The target was an ESAT-6-like protein from Thermomonosporaceae.

Target sequence: MANQSSVNRQHMQQAAGKVQDAHGQIGQVKGQLNAHHGELQGAWKGESSAAFGQVYTLFETEFSKVLKDLNLIHEKLVDTKVKYERAEQEKTGRVNGLKGLVNG

Starting minibinder sequence: DFKEFIKKIIRIVRESRRAYRKLLKRAAKLDDDDDDDDDEEEEEEEEEDEEVEYAKEISEAAEILKEKAEEAREKFLKLIKKIKKKAQ

This is the structural model for those sequences.
């Protein structure tokens, strides 16, 4: 089995990837709604315009917060992944050195 | 320090999920009320195990957010089509 630092790195990488995927999809949805909002502002009328405006405002506001938070989380996961990458290199070098002393 | 940062981020993701759920409820009348508030636990444990555990929780929350975003997109597209039809 891979060493513990390699397993920990893989968990951080997986989490970072999933966060990045969620960020991308939410951003895409936000952009689609924003485009439709702008399109409909010129032709909107009545109750349907008001209903969409409410949903758009709620969606845009909340998803902007989520996108910002996902960026911060992604940065931290990458930092932690790098920490474990460095630990992997140290453990690999440490094991090889010990092998030389013991087996030699 | 790192534990506190991760706990705050998980809490933010959970709150964002709660807000996202309210959005979906308005569009689709979902009755999903879940209170997952857990910003306690200041244990001085091995950082590696806790970091991995938080990463797994973040992965799960991210998958849920991704799924909910797809649901919202579909429901909003249906709503947009209805509005465009009425606007002719």
């Amino acid at each position: 089995m891979a060493n513990q630092s390699s397993v920990n790195r893989q968990h951080m990488q997986q989490a970072a990837g999933k966060v990045q995927d969620a960020h991308g999809q939410i951003g895409q949805v936000k952009g689609q709604l924003n485009a439709h909002h702008g399109e409909l502002q010129g032709a909107w009328k009545g109750e349907s315009s008001a209903a969409f405006g409410q949903v758009y405002t709620l969606f845009e506001t909340e998803f902007s917060k989520v996108l910002k938070d996902l960026n911060l989380i992604h940065e931290k996961l990458v930092d932690t992944k790098v920490k474990y990458e460095r630990a992997e290199q140290e453990k690999t070098g440490r094991v090889n050195g010990l092998k030389g002393l013991v087996n030699g | 320090d790192f534990k506190e940062f991760i706990k705050k981020i998980i809490r933010i993701v959970r709150e964002s999920r709660r807000a996202y759920r309210k959005l979906l409820k308005r569009a689709a009348k979902l009755d999903d009320d879940d209170d997952d508030d857990d910003d306690e636990e200041e244990e001085e444990e091995e950082e590696e195990d806790e970091e991995v555990e938080y990463a797994k929780e973040i992965s799960e929350a991210a998958e849920i957010l991704k799924e909910k975003a797809e649901e919202a997109r579909e429901k909003f597209l249906k709503l947009i089509k209805k509005i465009k039809k009425k606007a002719q």

All structures and outcomes described here came from computation, and none was measured experimentally.

The first candidate carried K84I in the binder's second helix, where K84 formed a salt bridge with target E39. It was a poorer predicted binder, and the starting design remained the running best. I84 rested against target L40, while binder F76 lost contact with target F59. The new hydrophobic contact probably did not repay the loss of the charge pair.

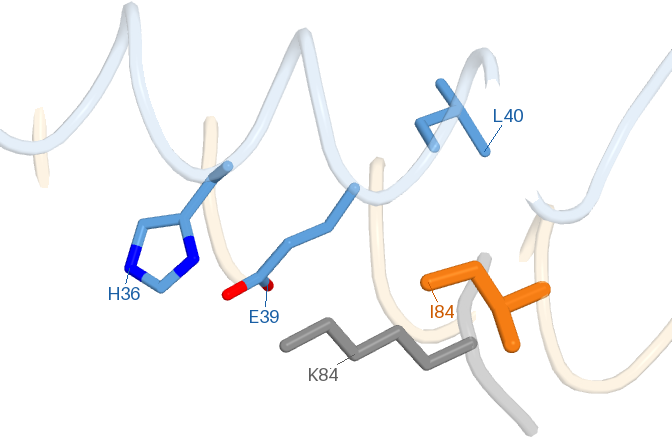
K84I beside target H36, E39 and L40, with the old side chain in gray, the new one in orange and target residues in blue. Here and below, any dashes link polar atoms that lie close in one sampled model; the text follows the consensus of the predictions, so the two can differ.

Y20V+R73Q+I80V came next. Y20, in the first helix, had no stable target contact; in the second, R73 touched target V29 and I80 touched target H36 and F52. Predicted binding was essentially unchanged, and the candidate was set aside. V20 reached target D69, Q73 kept V29 and hydrogen-bonded to target Q32, and V80 exchanged target F52 for L40. Gains and losses may have balanced.

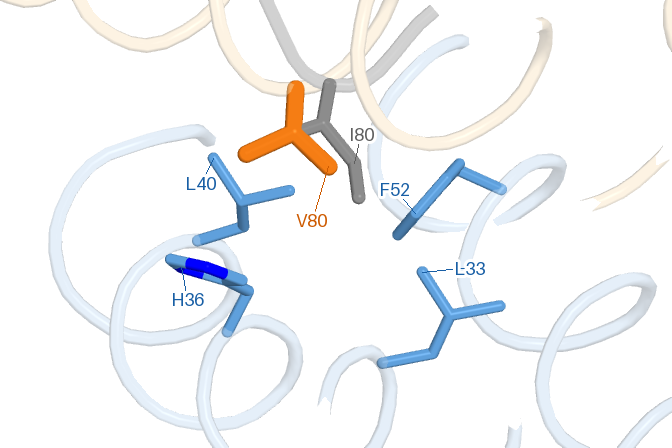
I80V among target L33, H36, L40 and F52.

In R17K+Y20D+E51L, neither R17 nor Y20 had a lasting partner, whereas E51 in the second helix formed a salt bridge with target K83 and a hydrogen bond to Y84. This was a far better predicted binder and became the running best. L51 packed against target M12 and Y84, K17 against target E62, and D20 against target V66 and D69, despite the nearby negative charges of E62 and D69. The pose shifted, bringing binder F2 onto target W44, S48 and A51. Hydrophobic packing at both ends of the interface plausibly helped, but no single substitution could be credited.

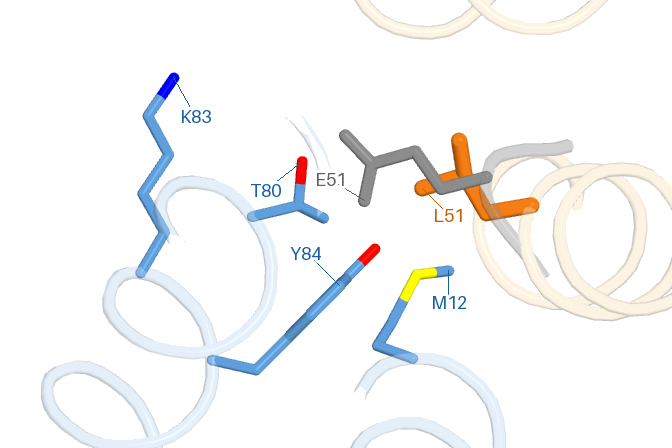
E51L with target M12, T80, K83 and Y84.

L24K changed a first-helix leucine that lay against target D69. The candidate was a comparable predicted binder and was not kept. K24 preserved that packing and added a salt bridge to D69, but also approached target K65, whose like charge may have offset the gain.

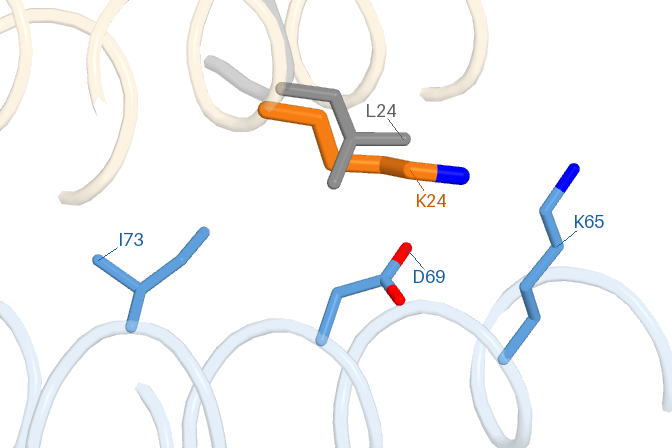
L24K near target K65, D69 and I73.

L24N replaced the same leucine beside target D69. It gave a far poorer predicted binder, for which no reliable binding arrangement emerged. Leucine and lysine both favor helices and offer a stretch of hydrocarbon for packing, so the short, polar asparagine may have fallen short in both respects.

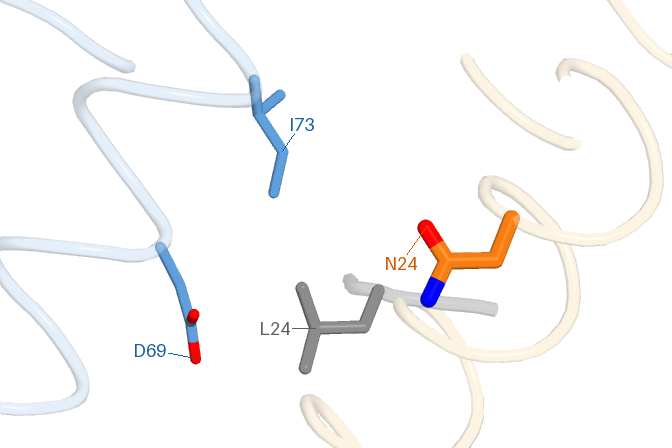
L24N laid onto the earlier design's pose, with target D69 and I73.

K17H+D20N altered the binder residues touching target E62 (K17) and target V66 and D69 (D20). The result was a far poorer predicted binder. H17 moved to target K65 and D69, hydrogen-bonding to the latter, and N20 moved to target I73. In this shifted pose, binder F2 left target W44, S48 and A51 for V55. The first helix appeared to have slid out of its favorable alignment, though either substitution could have caused this.

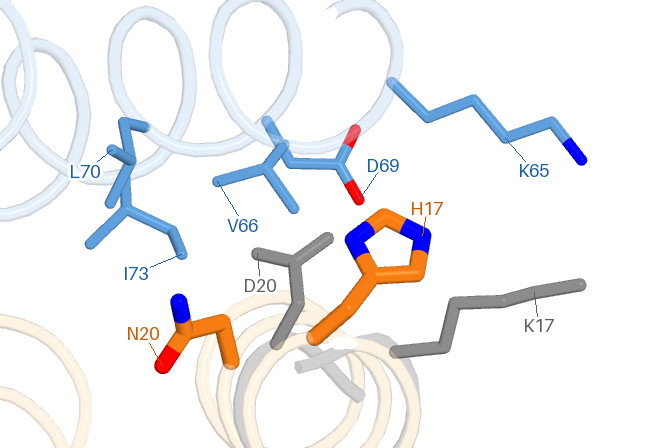
K17H+D20N with target K65, V66, D69, L70 and I73, the old binder laid onto the new pose.

Near the end of the second helix, I83M replaced a residue packed against target L40 and W44. This candidate was a better predicted binder and was carried forward. M83 kept the same partners, while binder I80 gained target L40 and binder D31 lost its packing against target K76. The flexible, unbranched methionine may have fitted this hydrophobic patch more comfortably.

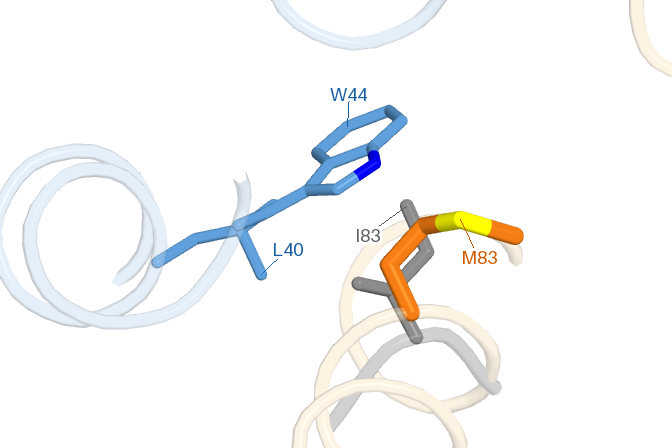
I83M beside target L40 and W44.

E70H changed a second-helix residue that only grazed target V29. Predicted binding stayed about level, so the running best was retained. H70 formed a hydrogen bond to target Q25, which perhaps offered little over bonding to water.

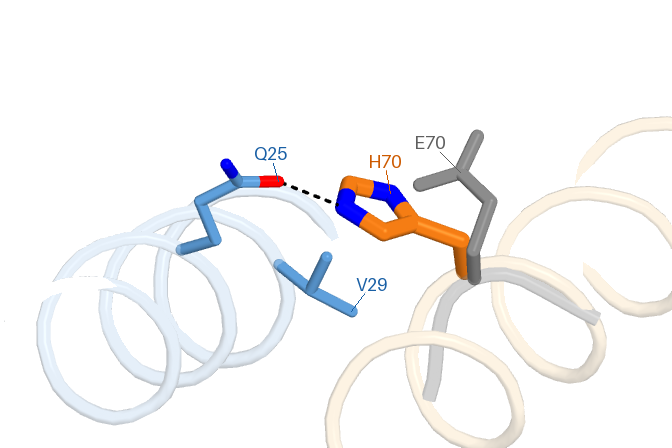
E70H with target Q25 and V29.

L24Y+I80V followed, at positions where L24 touched target D69 and I80 touched target H36, L40 and F52. A far poorer predicted binder resulted. V80 kept those partners, but Y24 lay against target K76 and D79, the pose shifted, and binder F2 and F5 lost target F52. The bulky tyrosine was the likelier cause, since I80V had been tolerated in an earlier combination, although neither was tested alone.

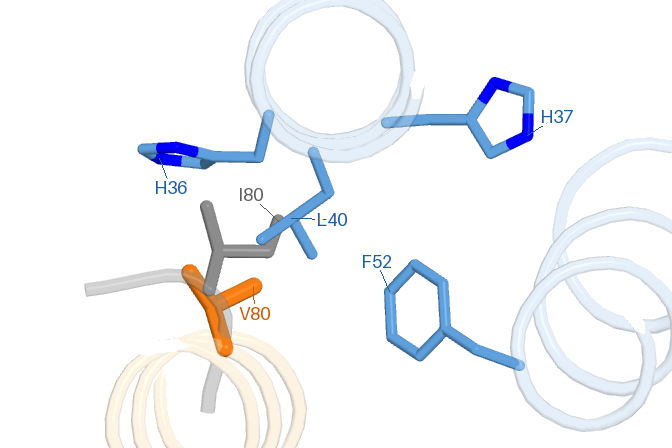
I80V surrounded by target H36, H37, L40 and F52.

In D34L+E48V, first-helix D34 had formed a salt bridge with target K83, and second-helix E48 had touched target Q4 and Y84. The candidate was neither a better nor a poorer predicted binder and was dropped. L34 met target T80 and Y84, and V48 met target N8 and Y84, apparently an even trade of a charge pair for nonpolar packing.

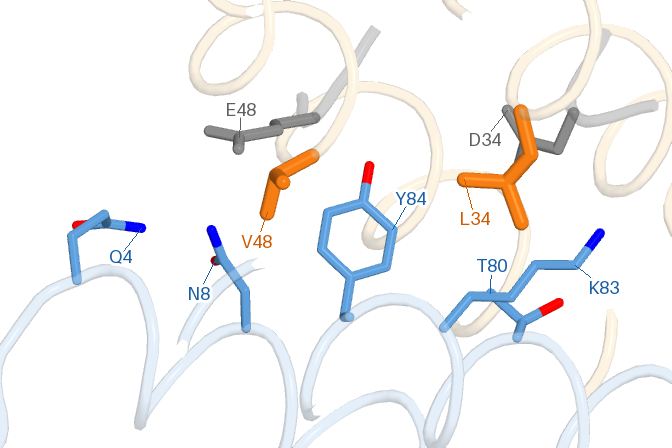
D34L+E48V with target Q4, N8, T80, K83 and Y84.

E48K+E63Y replaced two second-helix glutamates. E48 touched target Q4 and Y84, while E63 formed a salt bridge with target K18 but sat near the like-charged target D21. This proved a better predicted binder and became the running best. K48 kept target Q4 and Y84 and added N8, whereas Y63 had no persistent contact. Lysine's longer reach, relief of the repulsion from D21, or both could have accounted for the gain.

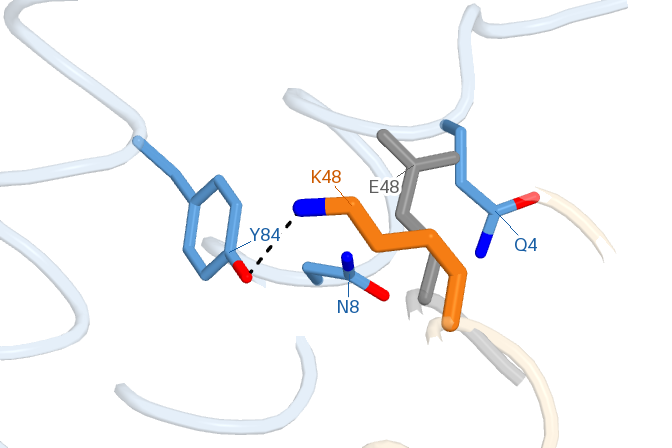
E48K next to target Q4, N8 and Y84.

The next candidate was K48E+V52S+A55L, all in the second helix. K48 touched target Q4, N8 and Y84, V52 touched target H11, and A55 only brushed target H11, M12 and A15. It was a poorer predicted binder. E48 kept Q4 and made a backbone hydrogen bond with N8 but lost Y84; S52 hydrogen-bonded to H11, and L55 packed against H11 and M12. Packing lost at positions 48 and 52 may have outweighed what leucine added.

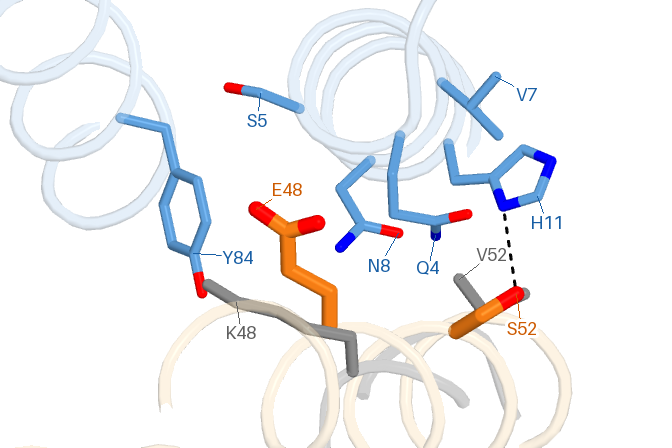
K48E+V52S with target Q4, N8, H11 and Y84.

D31E+D34V changed the first helix where D31 packed and paired with target K76 and D34 made only glancing contact with target K83. It was an equivalent predicted binder and was not adopted. E31 preserved the salt bridge, suggesting that either acid could serve, and V34 settled against target K83 and Y84 without evident benefit.

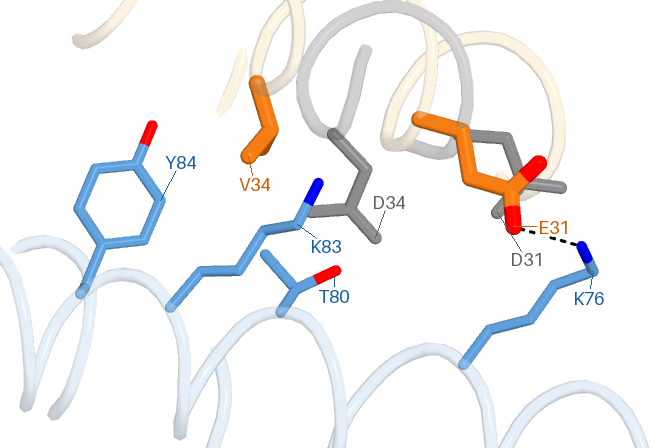
D31E+D34V beside target K76, T80, K83 and Y84.

F2N+K48V+R73S spanned both helices. F2 lay against target W44, S48, A51 and F52, K48 against target Q4, N8 and Y84, and R73 against target V29 and L33. The candidate was a far poorer predicted binder and could not be placed on the target with confidence. Loss of the F2 ring was a reasonable suspect, because valine at 48 and glutamine at 73 had been tolerated in other combinations, but its effect was not isolated.

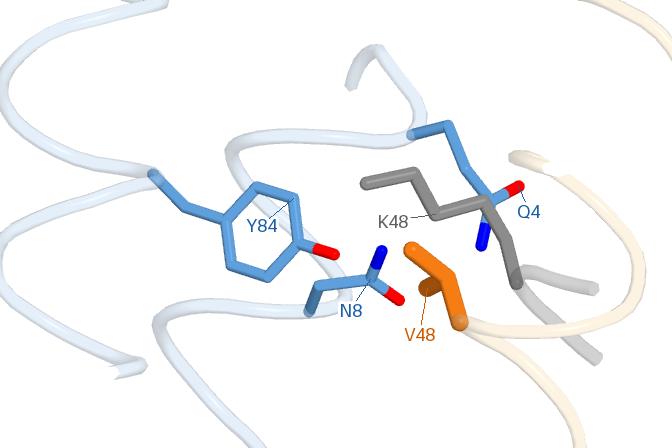
K48V laid onto the earlier design's pose, with target Q4, N8 and Y84.

In D20N+K48E+R73K, D20 had touched target V66 and D69 and by now formed a salt bridge with target K65. K48 had touched target Q4, N8 and Y84, and R73 target V29 and L33. This made a far poorer predicted binder. N20 kept its packing but exchanged the salt bridge for a hydrogen bond to D69, E48 scarcely reached N8 and Y84, and K73 kept its partners. Binder L51 also lost target Y84, and binder S16 and K17 lost contacts with target E62. The contacts pointed toward positions 20 and 48 without separating them.

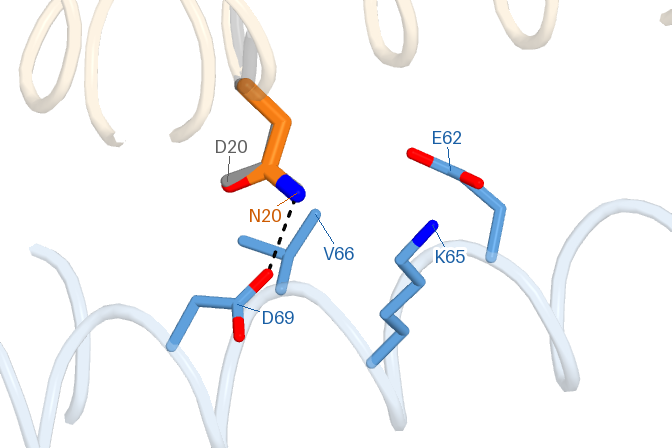
D20N among target E62, K65, V66 and D69.

F5D+L30V+V52S replaced hydrophobic binder residues that touched target F52, L77 and H11, respectively. The outcome was a far poorer predicted binder. D5 found no stable partner, V30 only skimmed target T80, and S52 hydrogen-bonded to target N8 and H11. Binder F2 also lost target A51 and F52. The polar bonds probably could not replace so much nonpolar packing.

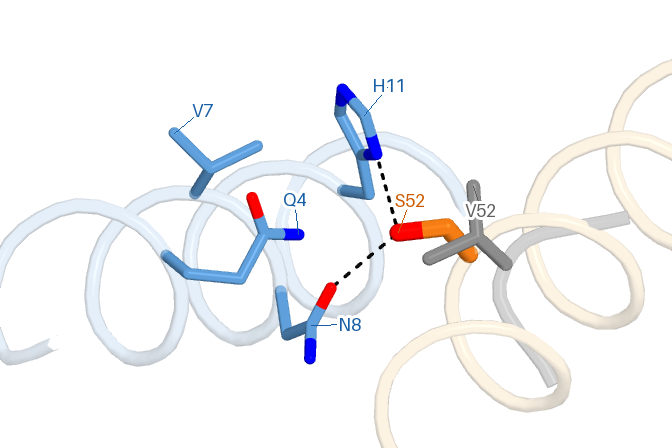
V52S near target Q4, V7, N8 and H11.

The best design overall carried R17K+Y20D+E48K+E51L+E63Y+I83M. It was a far better predicted binder than the start, with a confidently modelled interface.

Final sequence: DFKEFIKKIIRIVRESKRADRKLLKRAAKLDDDDDDDDDEEEEEEEEKDELVEYAKEISEAAYILKEKAEEAREKFLKLIKKMKKKAQ

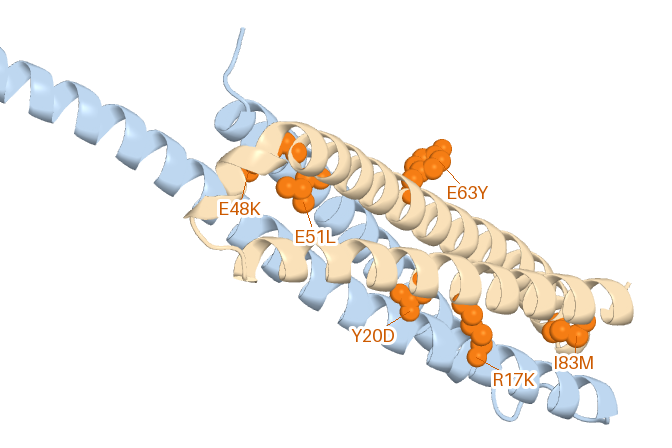
The whole final complex, with the target in pale blue, the binder in pale orange and side chains that differ from the start as orange spheres.

The predictions favored two helices with hydrophobic packing at both ends of a long interface. At one end, aromatic F2, F5 and F76 of the binder gathered around target F52, while binder I80 and M83 covered target L40 and M83 also met W44. Methionine at 83 was the only gain traced to a single substitution. At the other end, binder L51 and a long lysine at 48 packed against target Y84, with V52 against target H11.

Elsewhere on the binder, the predictions favored K17 and D20 facing the target's E62 to D69 stretch, leucine or lysine at 24, and K84 paired with target E39. They disfavored asparagine at 24 and isoleucine at 84. In combinations, they also disfavored polar replacements for F2, F5 or V52, asparagine at 20, tyrosine at 24 and a return to glutamate at 48. Candidates that added hydrogen bonds through their new side chains brought no predicted gain.